Designing a minibinder against an AraC family regulator

The chemical problem at this site was to cover a patch of aromatic and aliphatic side chains bordered by glutamates, a lysine and polar amides. A binder had to bury the oily surface without stranding the polar groups around it. The target was an AraC family transcriptional regulator from Bacteroidota, possibly a single domain of it, and the binder was an 89-residue miniprotein. All structures and binding effects here were computed, not measured, and they may be mistaken.

Target sequence: MKESNTLNPTKKIILSFYTIMEERELYLDENFSDKSLASLCGCSLKELDRFSLEEFGLTASGIISMYREQHC

Starting binder: MVKQFIKLMMNLVKNHKLNDETRDIFLLIIDLVEEGAVRHLKEKGEEEKAKRVKEAAKKYKKKIEEDPLEELKESLKEFLDEVMKILNQ

Folding the sequences together gives this model.
Amino acid sequence: MKESNTLNPTKKIILSFYTIMEERELYLDENFSDKSLASLCGCSLKELDRFSLEEFGLTASGIISMYREQHC
Amino acid sequence: MVKQFIKLMMNLVKNHKLNDETRDIFLLIIDLVEEGAVRHLKEKGEEEKAKRVKEAAKKYKKKIEEDPLEELKESLKEFLDEVMKILNQ
Repeated sequence: MKESNTLNPTKKIILSFYTIMEERELYLDENFSDKSLASLCGCSLKELDRFSLEEFGLTASGIISMYREQHC
Repeated sequence: MVKQFIKLMMNLVKNHKLNDETRDIFLLIIDLVEEGAVRHLKEKGEEEKAKRVKEAAKKYKKKIEEDPLEELKESLKEFLDEVMKILNQ
């Protein structure tokens, strides 16, 4: 989405999480990892983990586990 | 499923540090939650519940646009709680 070329990283990552996890449901793929999530979000895993801990209190792998455990 | 996304956004409400981009971030969150919840409810044939989600999204986007910065977390939390309640009925 290019509505703002200066879209802050938080909005970009949240949109990516929604797309990757809610629309594509990639957490169901056993080969999907926190590294995969970081790559699709366009950042390093270290950056994604820092962001995720700061904004959600979870690591990227923790977010993936939350989706997998709560999947119906 | 949108419930998982809503739960993730509730963690964001708890952890996010308010800044000059918070309003725009929360407006995006409302749009995404609305989209996911409405899609889910329509797939289940729950058109009346989908309408209630749309009305809540409209109400809370206005609140997020108008509220002072320090109130935005409570407003977003109220929206997320309302949508979760609709989804669980």

The binder's first helix lay across the target's F56, I63, M66 and Y67 and reached Y18 and E22, while its second helix ran from the target's N8 to Y18. A script chose the replacements, all in the binder. Each variant was made from, and compared with, the best design so far, which we call the working design.

1. We began with M1Y, I25V and L32A. The backbone of binder M1 hydrogen-bonded to target E22, I25 touched the target's N8, T10 and K11, and L32 lay against its L15 and Y18. Together these replacements probably impaired binding severely. No reliable arrangement of the complex emerged, so there were no new contacts to inspect. Shortening two nonpolar side chains on the second helix may have left too little surface to bury.

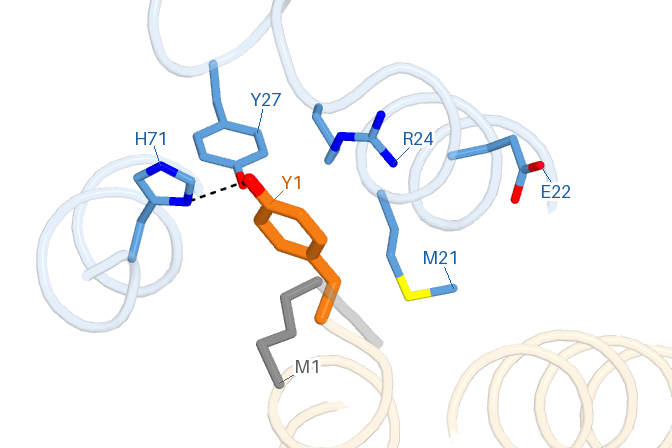
Close-up of M1Y near target M21, E22 and Y27, with the old side chain gray, the new one orange and target residues blue, as in every close-up. Dashes in these pictures mark polar contacts in a single prediction; a bond that most other predictions lack is treated as absent in the text.

2. Next came F5W and K7Q. Binder F5 sat among the target's I14, Y18 and E22, while K7 only grazed its Q70. Once these were made, the predicted interaction was strengthened, and this variant became the working design. W5 kept the phenylalanine's partners, reached target F17 and added a backbone hydrogen bond with target Y67, whereas Q7 merely brushed target M66. The larger indole plausibly filled this aromatic hollow better, although the two replacements were not separated.

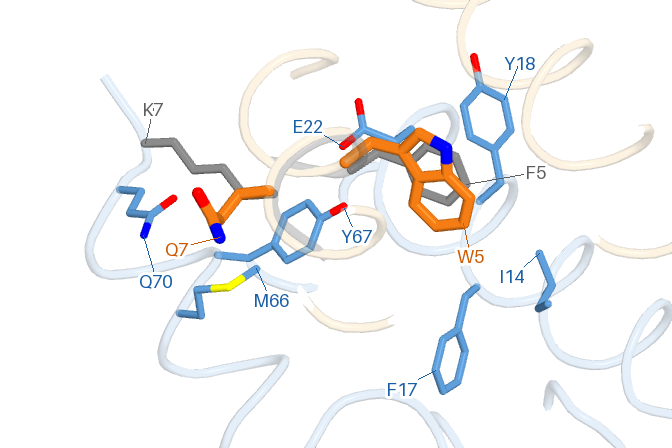
F5W and K7Q with target I14, F17, Y18, E22, M66 and Y67.

3. This variant combined M1I, Q4M and I25V. Binder M1 had its backbone bond to target E22, Q4 touched target Y67 and Q70 and hydrogen-bonded to the Y67 backbone, and I25 now met only target T10. Binding was expected to fall sharply relative to the working design. On the target, I1 rested against E22, M4 against M66, Y67 and Q70, and V25 against T10 and K11. The hydrogen bonds from positions 1 and 4 were gone, and nonpolar contact apparently did not repay them.

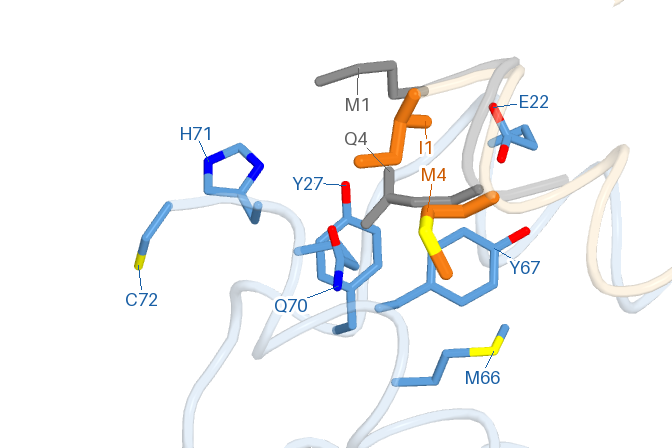
Q4M and M1I with target E22, M66, Y67 and Q70.

4. We then examined N11K, L28R and L32F. Binder N11 touched target F56, L28 the target's K11 and I14, and L32 its L15 and Y18. The combination likely disfavored complex formation strongly, and the binder could not be placed with any certainty. An arginine beside target K11 might have repelled it, and a rigid ring at position 32 might have crowded its neighbors, but these remained guesses.

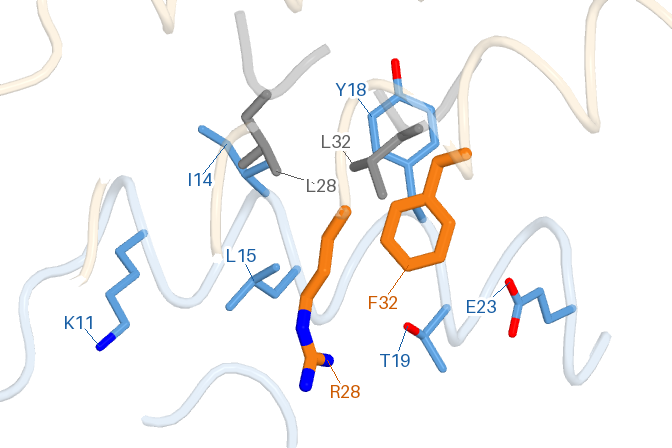
L32F and L28R with target K11, I14, L15 and Y18.

5. M1F, E21Q and L32G altered the binder residues facing, respectively, the target's E22, its N8, and its L15 and Y18. Our calculations indicated that they heavily disfavored complex formation, leaving no trustworthy model. Glycine removes the side chain altogether and tends to weaken helices, which made position 32 a reasonable suspect among the three.

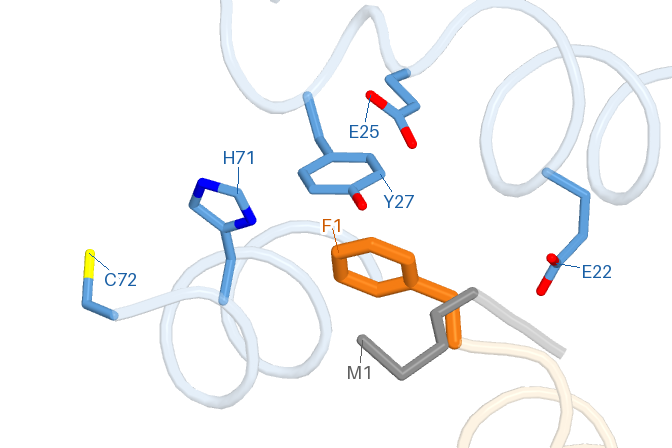
M1F with target E22, Y27 and H71.

6. The replacements here were M1D, W5N and I25W. Binder M1 bonded to target E22, W5 occupied the hollow by the target's I14, F17 and Y18, and I25 touched its T10. This set probably impaired binding greatly, and no dependable binding geometry was found. Aspartate could have put like charges together near target E22, asparagine could have left the hollow underfilled, and tryptophan may have been too bulky at position 25.

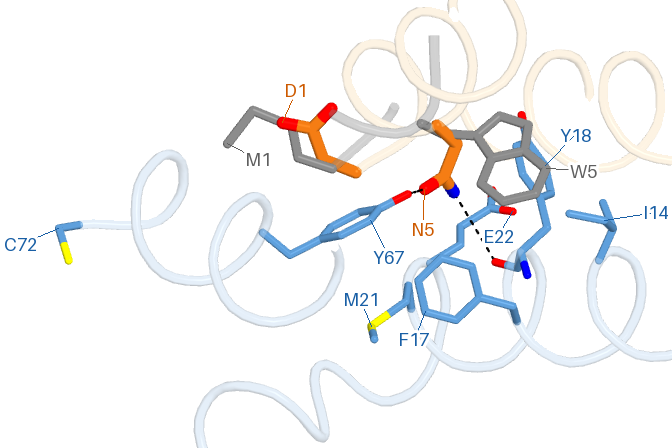
W5N and M1D with target I14, F17, Y18 and E22.

7. I25V and L32V shortened the binder side chains that met the target's T10 and its L15 and Y18. Once they were made, the modelled interaction was undermined. V25 still touched target T10, but V32 retained only target Y18, and binder L28 picked up target L15. Valine has less reach than leucine and is less comfortable in a helix, and either could have contributed.

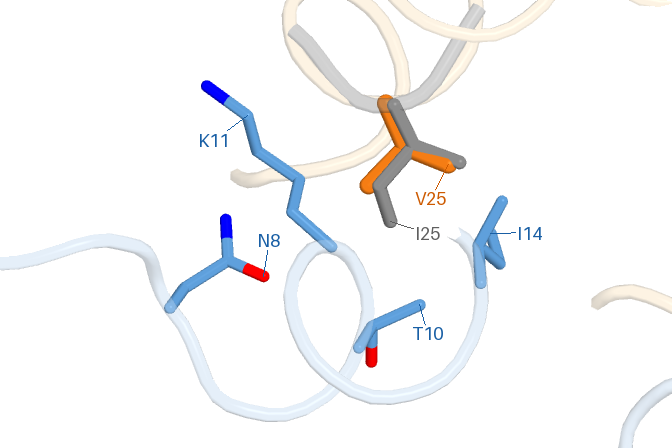
I25V with target N8, T10, K11 and I14.

8. We turned to Q4L and D24E. Binder Q4 hydrogen-bonded to the backbone of target Y67, and D24 lay beside target K11. Binding was expected to decrease relative to the working design. L4 touched the target's M66, Y67 and Q70 without a hydrogen bond, while E24 gained one to target N8. Binder M1 picked up contacts nearby, but W5 lost its backbone bond to target E22 and N15 left target F56. As with methionine earlier, a nonpolar residue at position 4 may have served this partly polar edge poorly.

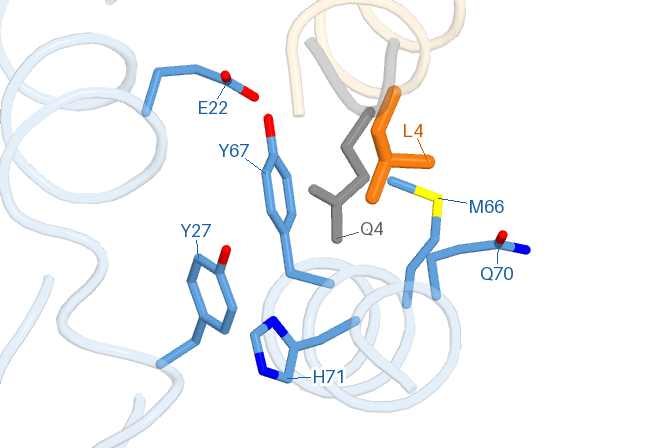
Q4L with target M66, Y67 and Q70.

9. M1H, V2Y and E21L came next. The backbones of binder M1 and V2 both hydrogen-bonded to target E22, and E21 touched target N8. The trio likely disfavored complex formation by a wide margin. H1 now met target C72, Y2 leaned on target E22, and L21 stayed by target N8. Both backbone bonds disappeared, as did the bond from binder Q4 to target Y67, suggesting that the rings had displaced the start of the helix.

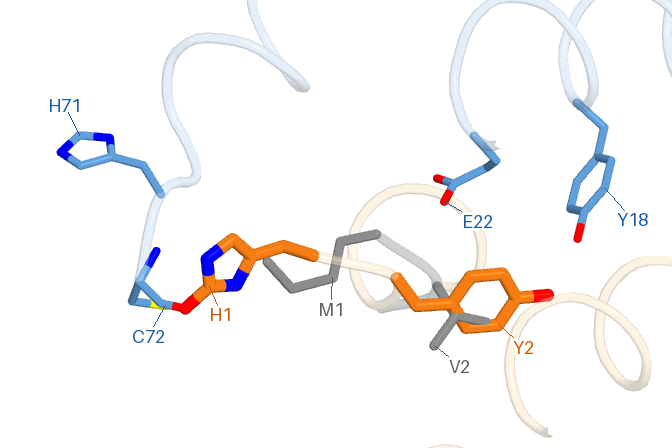
M1H and V2Y with target Y18, E22, H71 and C72.

10. This variant carried M1S, Q4T and R39N. Binder M1 bonded to target E22 and Q4 to target Y67, while R39 only skimmed the target's Y18, E22 and E23. Our calculations indicated that the set favored complex formation, and it became the working design. S1 kept the backbone bond, and T4 touched the target's M66, Y67 and Q70. Both T4 and binder Q7 now hydrogen-bonded to target Q70. N39 made no lasting contact, and W5 lost its backbone bond to target E22. Threonine's methyl and hydroxyl may have suited this mixed edge, though no single replacement could be credited.

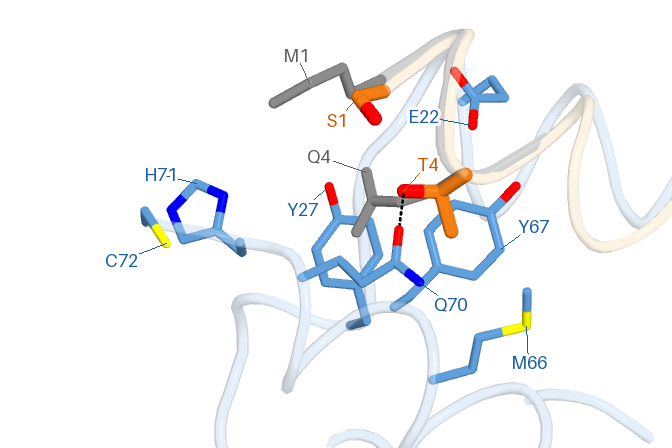
Q4T and M1S with target E22, M66, Y67 and Q70.

11. We next considered S1N, W5F and E21N. Binder S1 bonded to target E22, W5 touched the target's I14, F17, Y18 and E22, and E21 met its N8. These replacements probably impaired binding markedly. N1 and N21 kept the same partners, but F5 no longer reached target F17, and binder Q7 lost its bond to target Q70. Target I14 exchanged binder L28 for M9 and L12. The smaller ring may have let the helices settle differently, but these modest shifts hardly explained so large a loss.

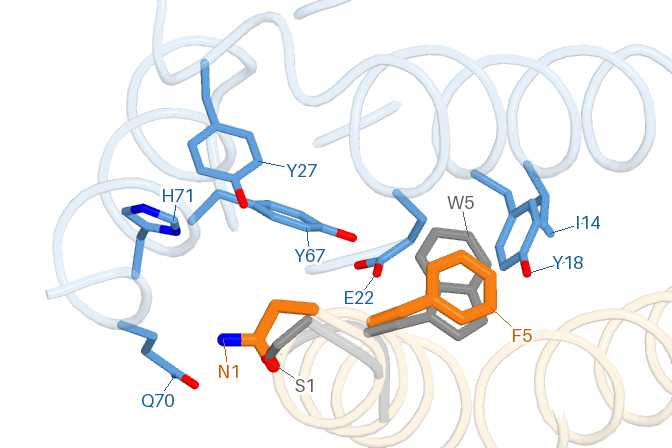
W5F and S1N with target I14, Y18, E22 and Y67.

12. N11L and L12F were combined with E21N. Binder N11 and L12 both touched target F56, and E21 touched target N8. Once these were made, the predicted interaction was roughly preserved, and the working design stayed unchanged. L11 additionally reached target L58, F12 spread to the target's T10, I14 and E55, and N21 remained by its N8. Broader contact thus brought no evident gain. E21N appeared tolerable here, so it was unlikely to explain the preceding result alone.

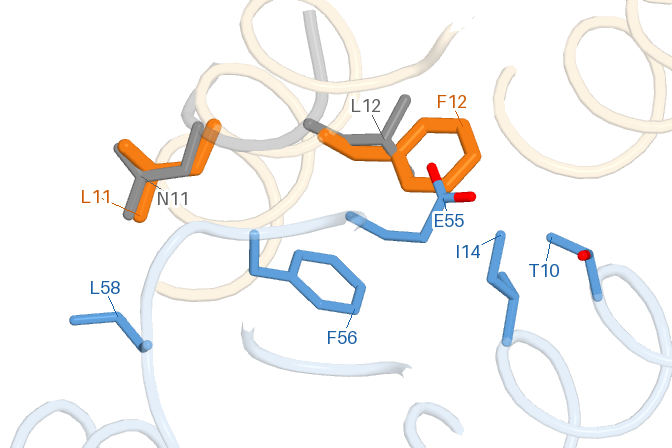
L12F and N11L with target T10, I14, E55, F56 and L58.

13. L12F returned alongside L32A. Binder L12 touched target F56, and L32 spanned target L15 and Y18. Binding was expected to decrease relative to the working design. F12 made the same broad contacts as before. A32 touched target Y18 and gained a backbone hydrogen bond to it, but gave up target L15, which binder L28 then contacted. Since F12 had been tolerated in other company, the shortened side chain at position 32 was the likelier cause.

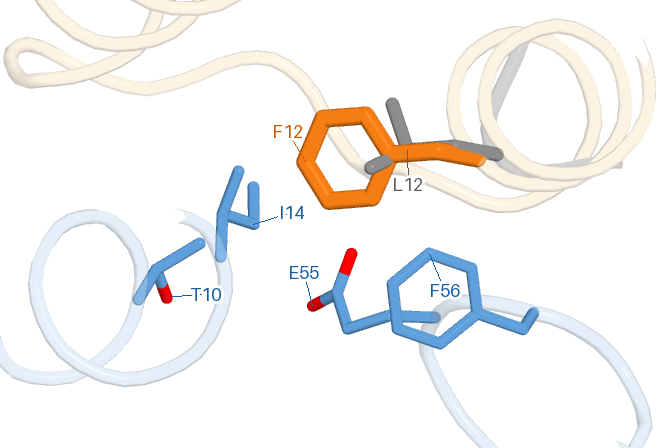
L12F with target T10, I14, E55 and F56.

14. W5F and Q7K restored the starting residues at both positions. Binder W5 filled the hollow by the target's I14, F17 and Y18, and Q7 hydrogen-bonded to its Q70. The pair likely disfavored complex formation. K7 maintained that bond, but F5 retained only target Y18 and E22, and binder I29 took over from L28 at target I14. With the polar contact intact, the reduced reach of the ring seemed the better explanation.

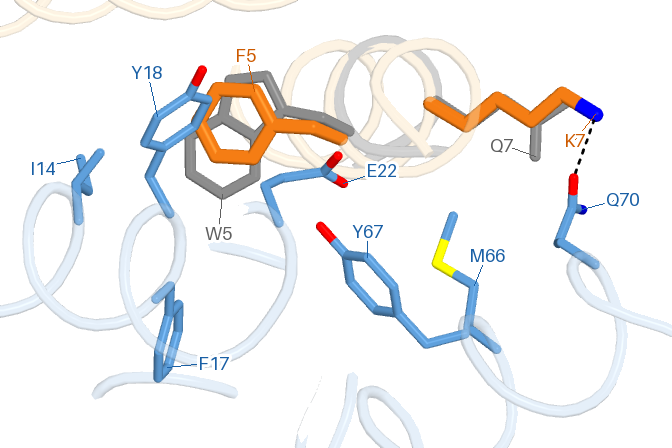
W5F and Q7K with target I14, F17, Y18, E22 and Q70.

15. We then tried L8M and I25P. Binder L8 nestled among the target's F56, I63 and M66, and I25 touched its T10. Our calculations indicated that these strongly disfavored complex formation. M8 kept its neighbors and added target Y67, but P25 only glanced off target N8. Despite some new contacts elsewhere, binder E21 left target N8 and N15 left target E55 and F56. Proline cannot donate a backbone hydrogen bond and may have distorted the second helix, so methionine's own effect remained unclear.

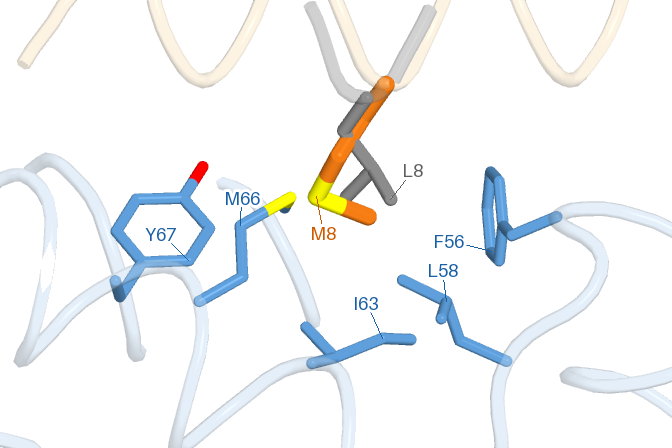
L8M with target F56, I63, M66 and Y67.

16. In V2I and L28A, the old binder residues were V2, whose backbone bonded to target E22, and L28, which touched target K11 and I14. The pair probably made little difference to binding and was not carried forward. I2 kept the backbone bond, which does not directly involve the side chain. A28 lost target I14, but binder D24 formed a salt bridge with target K11 and I25 also touched that lysine, perhaps compensating.

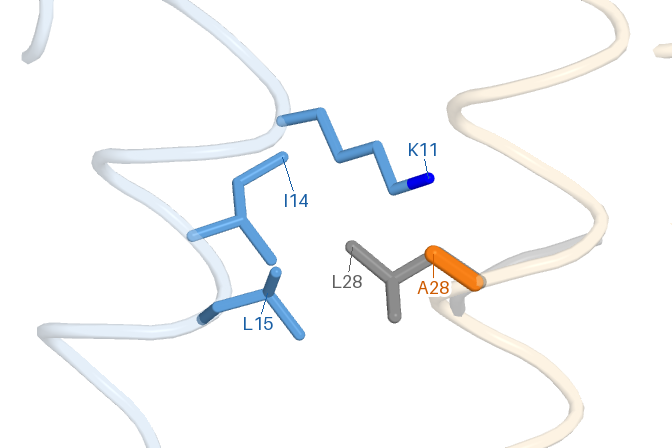
L28A with target K11, I14 and L15.

17. L8Q was paired with E35L. Binder L8 sat against the target's F56, I63 and M66, while E35 lay near the like-charged target E23. Once these were made, the computed interaction was badly undermined. The binder adopted a different orientation, with Q8 making no persistent contact and L35 meeting the target's M66, Y67 and Q70. A polar amide presumably suited the oily patch poorly, and the new leucine may have offered a competing surface.

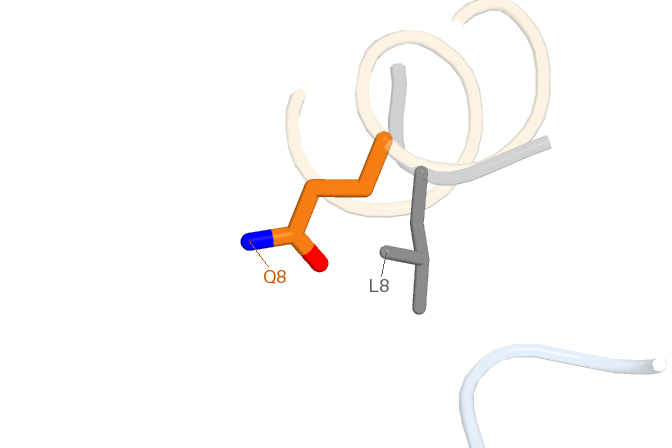
L8Q with the two binder models superimposed, where no target residue lies close enough to be drawn.

18. This variant introduced L8H, N11V and L32V. Binder L8 touched the target's F56, I63 and M66, N11 its F56, and L32 its L15 and Y18. Binding was expected to drop steeply relative to the working design, and the calculations settled on no credible complex. A polar ring at position 8 and a shorter side chain at position 32 may have weakened both helices' hold at once.

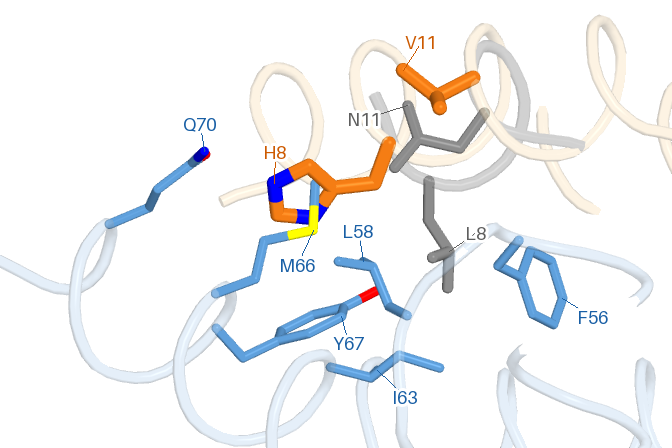
L8H and N11V superimposed on the working design's complex, with target F56, L58, I63 and M66.

The best design overall was variant 10, carrying M1S, Q4T, F5W, K7Q and R39N. It was predicted to bind better than the start, and its interface was modelled with confidence.

Final binder: SVKTWIQLMMNLVKNHKLNDETRDIFLLIIDLVEEGAVNHLKEKGEEEKAKRVKEAAKKYKKKIEEDPLEELKESLKEFLDEVMKILNQ

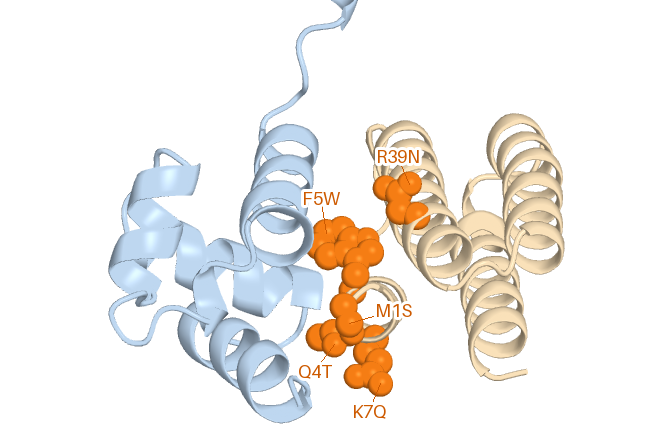
The whole final complex, with the target pale blue, the binder pale orange and side chains that differ from the start as orange spheres.

Because replacements always came in groups, the lessons about individual positions were inferences. The predictions favored a binder with three nonpolar anchors: tryptophan at position 5 against the target's I14, F17 and Y18, leucine at position 8 against its F56, I63 and M66, and leucine at position 32 across its L15 and Y18. They also favored keeping isoleucine at position 25, since every variant that changed it fared worse.

At the rim, the predictions favored polar contacts: a small serine at position 1, with the first two backbone positions bonded to target E22, and threonine at position 4 and glutamine at position 7 bonded to target Q70. Binder positions 11, 12 and 28 seemed more forgiving, although extra bulk around target F56 brought no predicted gain. The features to avoid were a smaller side chain at position 5 or 32, a polar one at position 8, a purely nonpolar one at position 4, rings at the N-terminus, and proline or glycine within the second helix.